Side-chain substitutions in a nanobody against a PhoU domain-containing protein

The target is a PhoU domain-containing protein from a marine sediment metagenome, possibly a single domain of it: MRKGSSFGGDRAESILYLMLVKEENNMTFSKIAFHELETARDKVNHLFNILISGMENNNLDKLKQCEKIESEIDLMVKEIRISHLKRLQNGECMPLSGVVFADIILHLERTGDLLFGISRNLLNIEQY

The starting binder is a nanobody: QVQLVESGGGLVQPGGSLRLSCAASGFTVIIYSMGWFRQDPGKEREFVAALDVNDDRTAYADSVKGRFTISRDNAKNTLYLQMNNPKPEDTAVYYCARYEGRKVSDSTSTADYWGQGTQVTVSS

Structure prediction before any mutation:
């Protein structure tokens, strides 16, 4: 059984819950907000796939790549938050939808941190 | 507003090198997939290269593969096309494009914003 599968499940459940809250409250995200969420999700999925490939193939180069991908997630999340704040300030986003959006971004960032942490632990094990 | 401004075009000798830049404003390059297209007079724009923002994959037209390199600088919010060993058939107006969707494509219909273009001329 792979390490971290329970980690990913917990974060995925939190994101799914937020999407259900969005649907049940008839909330909408702008086209730009959806693009930002989907791009962040896909970048986290990319980190996950690289981590799994590094684990399964014992590929230290792929485990080392996780740091670069995580730093890109951090930058991406920062830029998304700035863009989101501007949309709120300009009245382009409803406050309740904005809260759900920010929570989803937070969970994606936390998932990235978790996956990176796993890659760091595995690199330390491989060195010994 | 979204704006793409190409620069770095000009005259280059065969076998030389040239780097095109595309400065983006109104959005950040780390969020969107982007690409380069080129156009001869009277013809449709043709695909040159693309950078997939989701997994950092690059794609190239067969005619430029191994000679051109697409890259981005997130701090400068800029996309690049490094043109090594250009040939006379690479002479064209080069356009920077932002993809509307998350997938890169060789179709112009998948781009929602374009720059004004920069001329590259490779002497014969």
């Amino acid at each position: 059984m792979r390490k971290g599968s329970s980690f990913g499940g917990d974060r995925a459940e939190s994101i799914l819950y937020l999407m259900l809250v969005k649907e049940e409250n008839n909330m909408t995200f702008s086209k730009i907000a959806f693009h930002e969420l989907e791009t962040a999700r896909d970048k986290v999925n990319h980190l996950f796939n690289i981590l799994i490939s590094g684990m399964e193939n014992n590929n230290l180069d792929k485990l080392k790549q996780c740091e670069k991908i995580e730093s890109e997630i951090d930058l991406m999340v920062k830029e998304i938050r700035i863009s989101h704040l501007k949309r709120l300030q300009n009245g382009e986003c409803m406050p309740l939808s904005g809260v759900v959006f920010a929570d989803i971004i937070l969970h994606l960032e936390r998932t990235g941190d978790l996956l990176f942490g796993i890659s760091r632990n595995l690199l330390n094990i491989e060195q010994y | 507003q979204v704006q793409l401004v190409e620069s770095g075009g000009g005259l280059v000798q065969p076998g030389g090198s040239l780097r095109l830049s595309c400065a983006a404003s109104g959005f950040t390059v780390i969020i969107y997939s982007m690409g380069w297209f080129r156009q001869d007079p009277g013809k449709e724009r043709e695909f040159v290269a693309a950078l997939d923002v989701n997994d950092d994959r690059t794609a190239y037209a067969d005619s430029v593969k191994g000679r051109f390199t697409i890259s981005r600088d997130n701090a400068k919010n800029t996309l690049y096309l490094q043109m090594n060993n250009p040939k006379p058939e690479d002479t064209a107006v080069y356009y920077c494009a932002r993809y509307e969707g998350r997938k890169v494509s060789d179709s112009t219909s998948t781009a929602d914003y374009w720059g004004q273009g920069t001329q590259v001329t490779v002497s014969s």

Residues are numbered sequentially along each chain, not by an antibody scheme. All structures and outcomes here are computed, and none comes from an experiment.

The site is helical. One stretch of the target presents H35, E38, T39, D42, K43 and H46, while another presents nonpolar L75, M76 and I80 among charged K68, E72 and E79. The binder's CDR1 loop reaches H35 and the nonpolar patch, CDR2 lies by D42, K43 and H46, and CDR3 meets E38 and D42. Each mutant is made from and compared with the running best, initially the starting nanobody. Substituted residues always belong to the binder, and their contact partners to the target.

The first mutant is Y32→G + E100→L + G101→F. Binder Y32 rests against target H35, E100 forms a salt bridge with K31, and G101 grazes H35. The mutant ranks far worse and is set aside. It has no reliable placement on the target, so the cause is uncertain, although removing a ring and crowding a glycine position could each disturb the fit around H35.

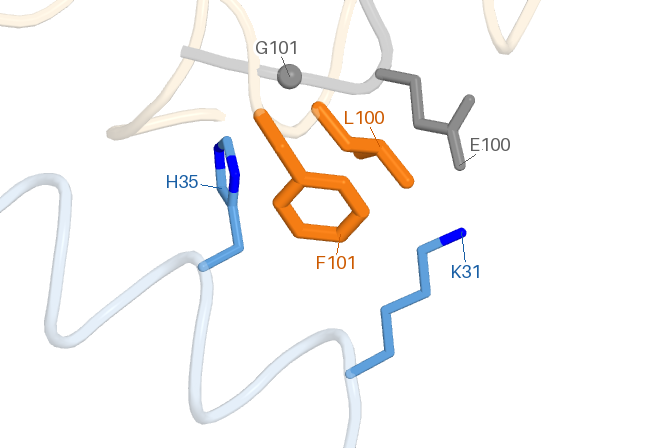
G101→F and E100→L are overlaid on the earlier pose near target K31 and H35, with old side chains gray, new ones orange and target residues blue. Dashes in these pictures mark polar contacts in a single prediction; the text follows the consensus of the predictions, so the two can differ.

In I31→L + V53→P, both original residues make backbone hydrogen bonds, I31 to target H35 and V53 to K43, and I31 also touches I80. The pair is expected to help and becomes the running best. The hydrogen bonds survive, L31 adds M76, and P53 meets T39. Binder R102 also reaches T39, while binder D55 leaves H46. Leucine may fit the nonpolar patch better and proline may stiffen CDR2, but their effects cannot be separated.

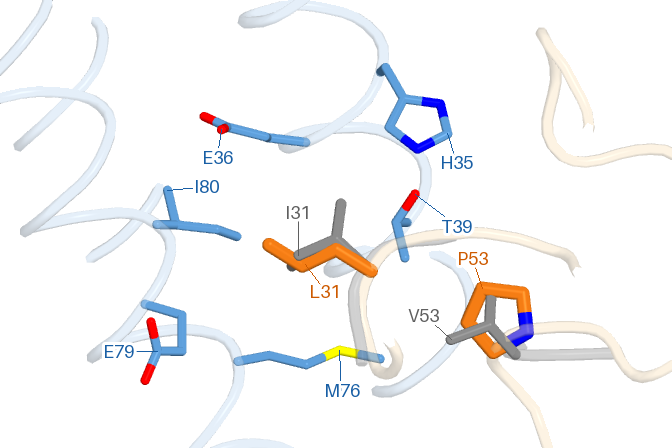
I31→L and V53→P are shown with target H35, T39, M76 and I80.

Next, L31→A + N54→Y replaces the leucine that contacts target H35, M76 and I80, and an asparagine now lying against H46. This is predicted to be strongly deleterious. No dependable bound arrangement emerges. Alanine may leave the nonpolar patch uncovered, or tyrosine may be too large for its position.

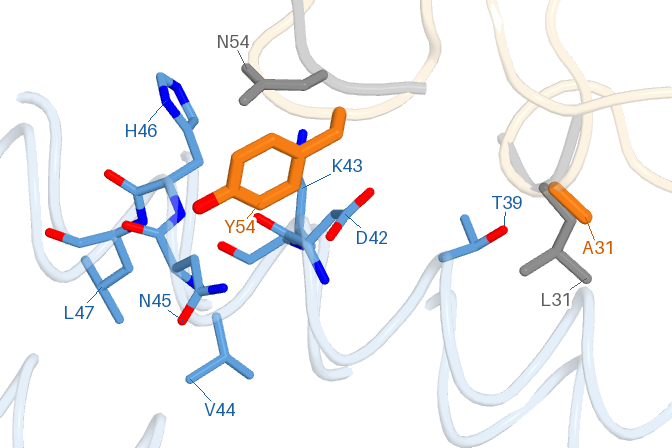
N54→Y and L31→A are overlaid on the earlier pose, with target residues including T39, D42, K43 and H46.

The single substitution N54→I changes the same asparagine beside target H46. It ranks far better and is carried forward. I54 packs against T39, D42, K43 and H46 and makes a backbone hydrogen bond to K43. Binder D55 regains H46, while R102 gives up packing against E38 and T39. The likely lesson is that polar target residues still offer nonpolar surface, such as the threonine methyl group and the lysine stem, which a compact hydrophobic side chain can cover.

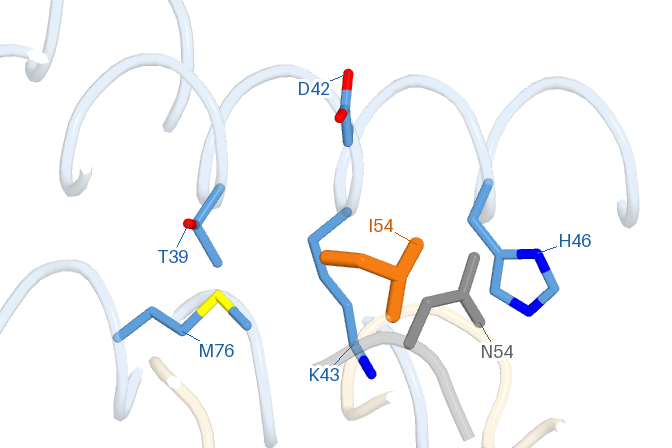
N54→I is shown among target T39, D42, K43, H46 and M76.

Y32→H + I54→Y + R102→L alters the ring on target H35, the isoleucine spanning T39 to H46, and an arginine paired with D42. The combination is expected to hurt greatly. H32 still touches H35, but Y54 keeps only D42 and loses the hydrogen bond, and L102 trades the salt bridge for packing against H35 and E38. Binder D56 also loses a salt bridge to K68, though E100 regains one to K31. A poor fit at position 54 is plausible, but is not isolated here.

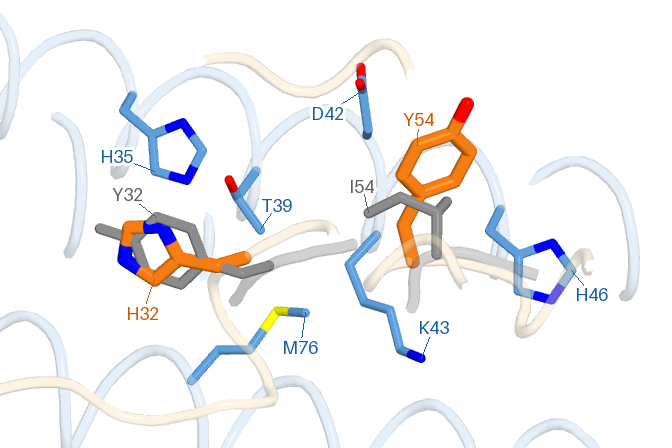
I54→Y and Y32→H appear with target H35, T39, D42, K43 and H46.

The mutant I30→Y + L31→M + P53→E starts from I30 against target L75 and M76, L31 against H35, T39, M76 and I80, and P53 hydrogen-bonded through its backbone to K43. It ranks far worse, and its position on the target is uncertain. A bulky ring on the nonpolar patch or a new negative charge near acidic target residues could be responsible.

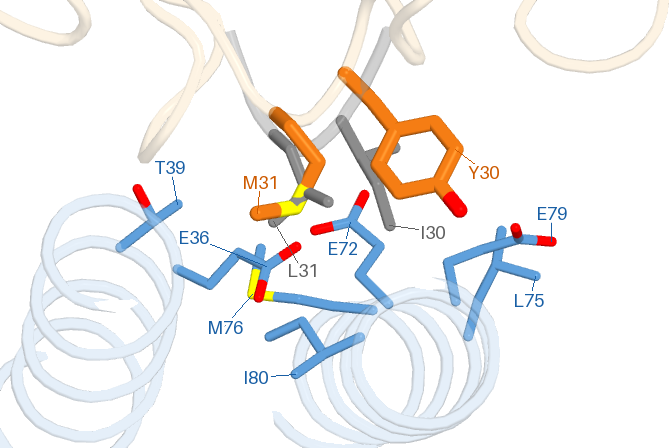
L31→M and I30→Y are drawn with target residues including T39, L75, M76 and I80.

In P53→E + D55→F + R102→Y, the residues replaced contact target K43, H46 and D42, respectively. The predicted effect is strongly deleterious, with no trustworthy model of the complex. Both mutants containing E53 fare badly, which casts suspicion on that glutamate without proving it the cause.

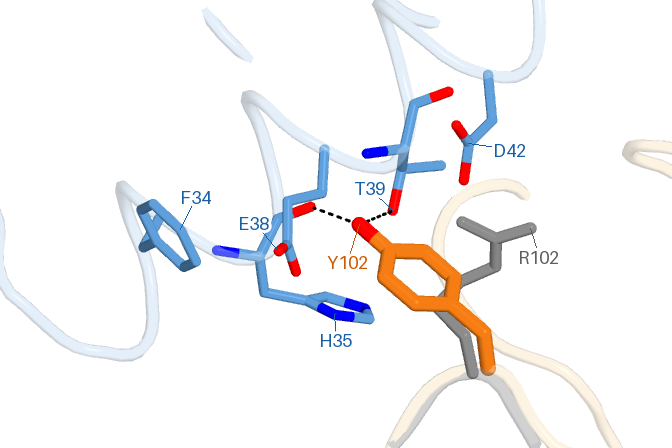
R102→Y is shown near target F34, H35, E38, T39 and D42.

I54→E + D56→N + R102→D changes the charge at each position. Beforehand, I54 covers target T39, D42, K43 and H46, D56 pairs with K68 while lying near E72, and R102 pairs with D42. This mutant ranks far worse. E54 now sits close to D42, and D102 close to E38 and D42, so repulsion between carboxylates is a likely cause. N56 only brushes K43 and E72, and binder R72 loses its salt bridge with target E72.

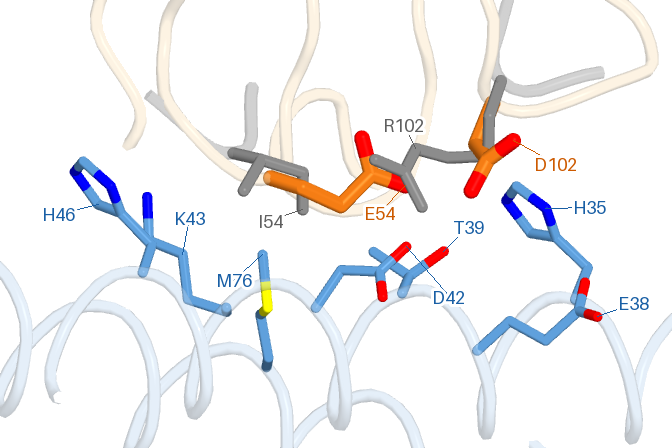
I54→E and R102→D appear with target residues including E38, D42, K43 and H46.

Y32→L exchanges the tyrosine lying against target H35 for an aliphatic residue. This one substitution is expected to hurt greatly. Leucine still touches H35, so the contacts alone do not explain the result. A flat aromatic ring may fit the histidine better, or may support the shape of the binder's loops.

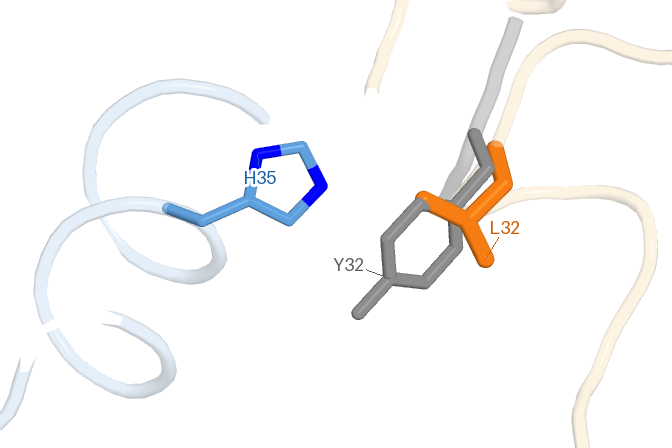
Y32→L is shown beside target H35.

L31→M + R102→Y replaces the leucine on the target's nonpolar patch and the arginine paired with D42. The pair is predicted to be neutral and is not kept. M31 retains the leucine's contacts and adds E36, while Y102 packs against E38 and D42 and hydrogen-bonds to D42, perhaps compensating for the salt bridge. Both substitutions appeared in earlier mutants that ranked far worse, which suggests that their companions mattered more there.

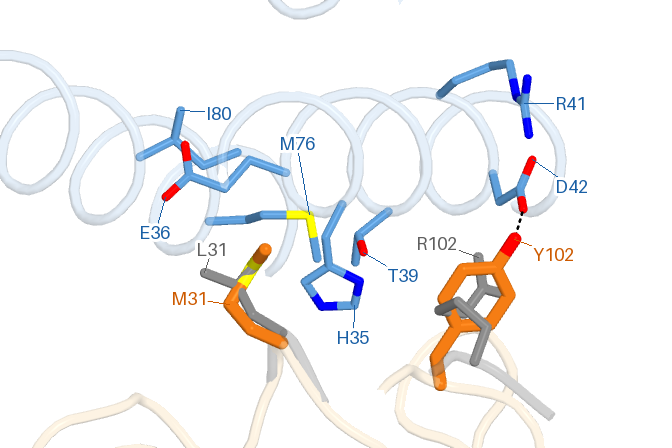
L31→M and R102→Y are drawn with target residues including E36, D42, M76 and I80.

D55→Y puts a ring in place of the aspartate touching target H46. The mutant ranks about the same, so the running best stands. Y55 keeps the H46 contact. Binder D56 gains a salt bridge to K43, and R102 gains one to E38 and touches T39, but I54 stops packing against K43 and H46. These gains and losses may cancel.

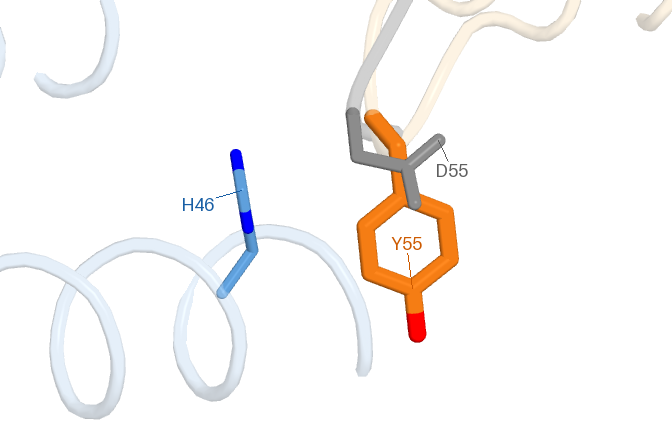
D55→Y is shown beside target H46.

With D55→Q + D56→Y + R102→S, the original residues touch target H46, pair with K68 and pair with D42, respectively. The result is predicted to be deleterious. Q55 stays on H46 and Y56 lies against E72, but the short S102 scarcely reaches the target. The salt bridges from positions 56 and 102 vanish, as does that between binder R72 and target E72, and their combined loss probably contributes.

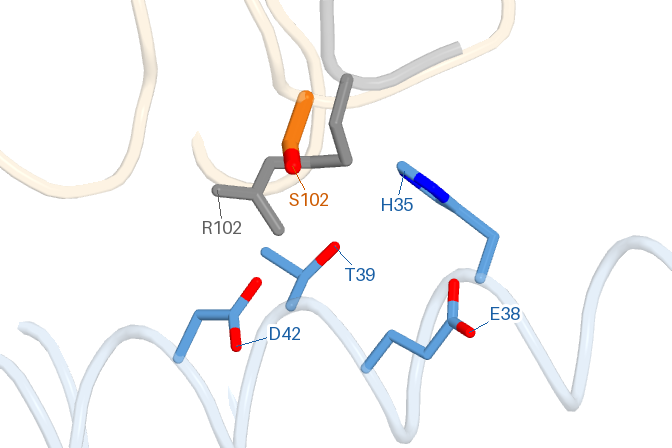
R102→S appears with target H35, E38, T39 and D42.

In T28→A + D55→Y + D106→S, T28 touches target E79, D55 touches H46, and D106 has no lasting contact. This mutant ranks better and becomes the running best. A28 and Y55 keep the same partners, and S106 stays off the target. Salt bridges again form from binder D56 to K43 and from R102 to E38, although R102 nears the like-charged R41. L31 loses its packing against T39, and I54 against K43 and H46. Since D55→Y alone is neutral, the gain presumably involves one or both of the other substitutions, but the contacts do not show how.

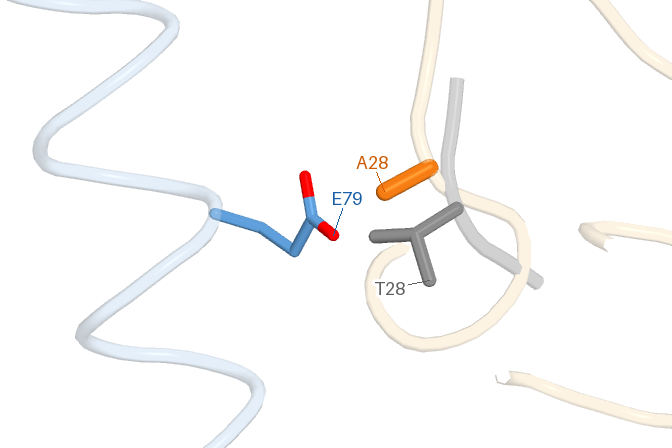
T28→A is shown beside target E79.

Y32→K places a flexible, positive side chain where tyrosine meets target H35. It is expected to hurt. Lysine preserves the contact, as leucine did, again suggesting that the tyrosine's shape matters more than simply reaching H35.

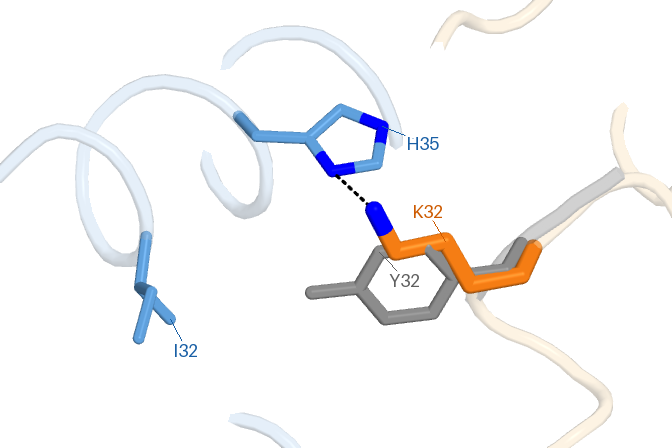
Binder Y32→K is drawn with target I32 and H35.

V104→I slightly enlarges a CDR3 residue with no persistent target contact. The ranking is essentially unchanged, and valine stays. Isoleucine also remains clear of the target, which probably explains the indifference.

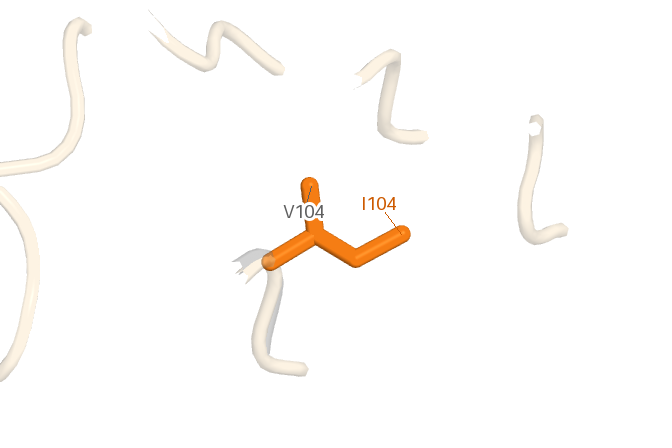
V104→I is shown with no target residue close enough to draw.

E100→K + S107→D + A111→M changes CDR3 residues that hold no steady contact in the running best, where E100 no longer pairs with target K31. The set is predicted to be neutral and is not adopted. K100 just grazes H35, the other two make no lasting contact, and binder R102 loses its packing against H35. Tolerance of a charge reversal suggests that the original E100 salt bridge is dispensable here.

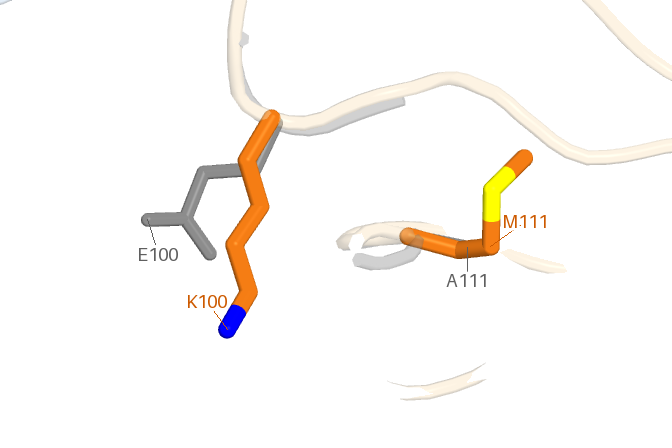
E100→K and A111→M appear without any target residue in drawing range.

G101→T + V104→I + S107→D also alters CDR3 positions that lack stable target partners. It ranks about level with the running best, which is retained. None of the new side chains engages the target, so they probably have little to add or disrupt.

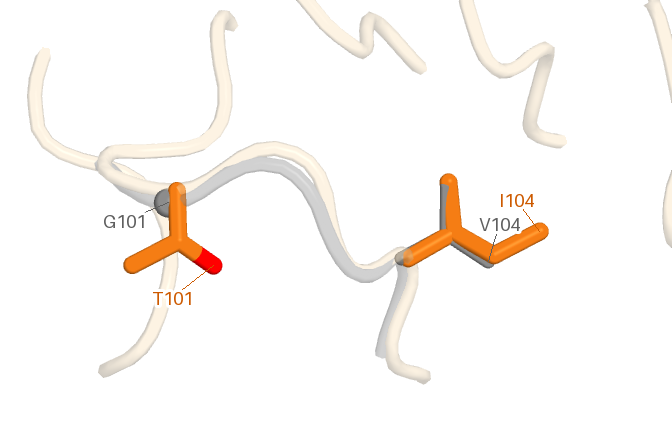
G101→T and V104→I are shown with no target residue near enough to include.

The best design overall carries T28→A + I31→L + V53→P + N54→I + D55→Y + D106→S. It ranks far better than the starting nanobody, and its interface is predicted with confidence.

Its sequence is: QVQLVESGGGLVQPGGSLRLSCAASGFAVILYSMGWFRQDPGKEREFVAALDPIYDRTAYADSVKGRFTISRDNAKNTLYLQMNNPKPEDTAVYYCARYEGRKVSSSTSTADYWGQGTQVTVSS

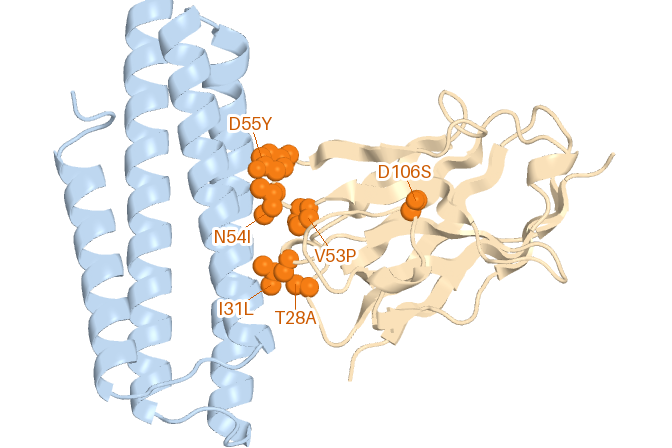
The final complex shows the target in pale blue and the binder in pale orange, with side chains that differ from the start as orange spheres.

The predictions favor a binder that covers target L75, M76 and I80 with aliphatic side chains, here I30 and L31, and keeps tyrosine at position 32 against H35. The clearest gain comes from compact, hydrophobic isoleucine at position 54, beside target T39 and D42. Backbone hydrogen bonds run from binder position 31 to H35 and from positions 53 and 54 to K43. L31 and P53 are supported only as a pair, and A28, Y55 and S106 only as a group.

Around this core, the predictions favor complementary charges: binder D56 with target K43 and K68, binder R72 with target E72, and binder R102 with target E38 and D42. A hydrogen-bonding tyrosine at 102 is tolerated together with methionine at 31. The predictions disfavor leucine or lysine at 32 and, on the weaker evidence of combined substitutions, acidic residues at 53, 54 or 102, tyrosine at 30 or 54, and short side chains at 31 or 102. The substitutions tried at 104, 107 and 111, away from the target, are expected to make little difference.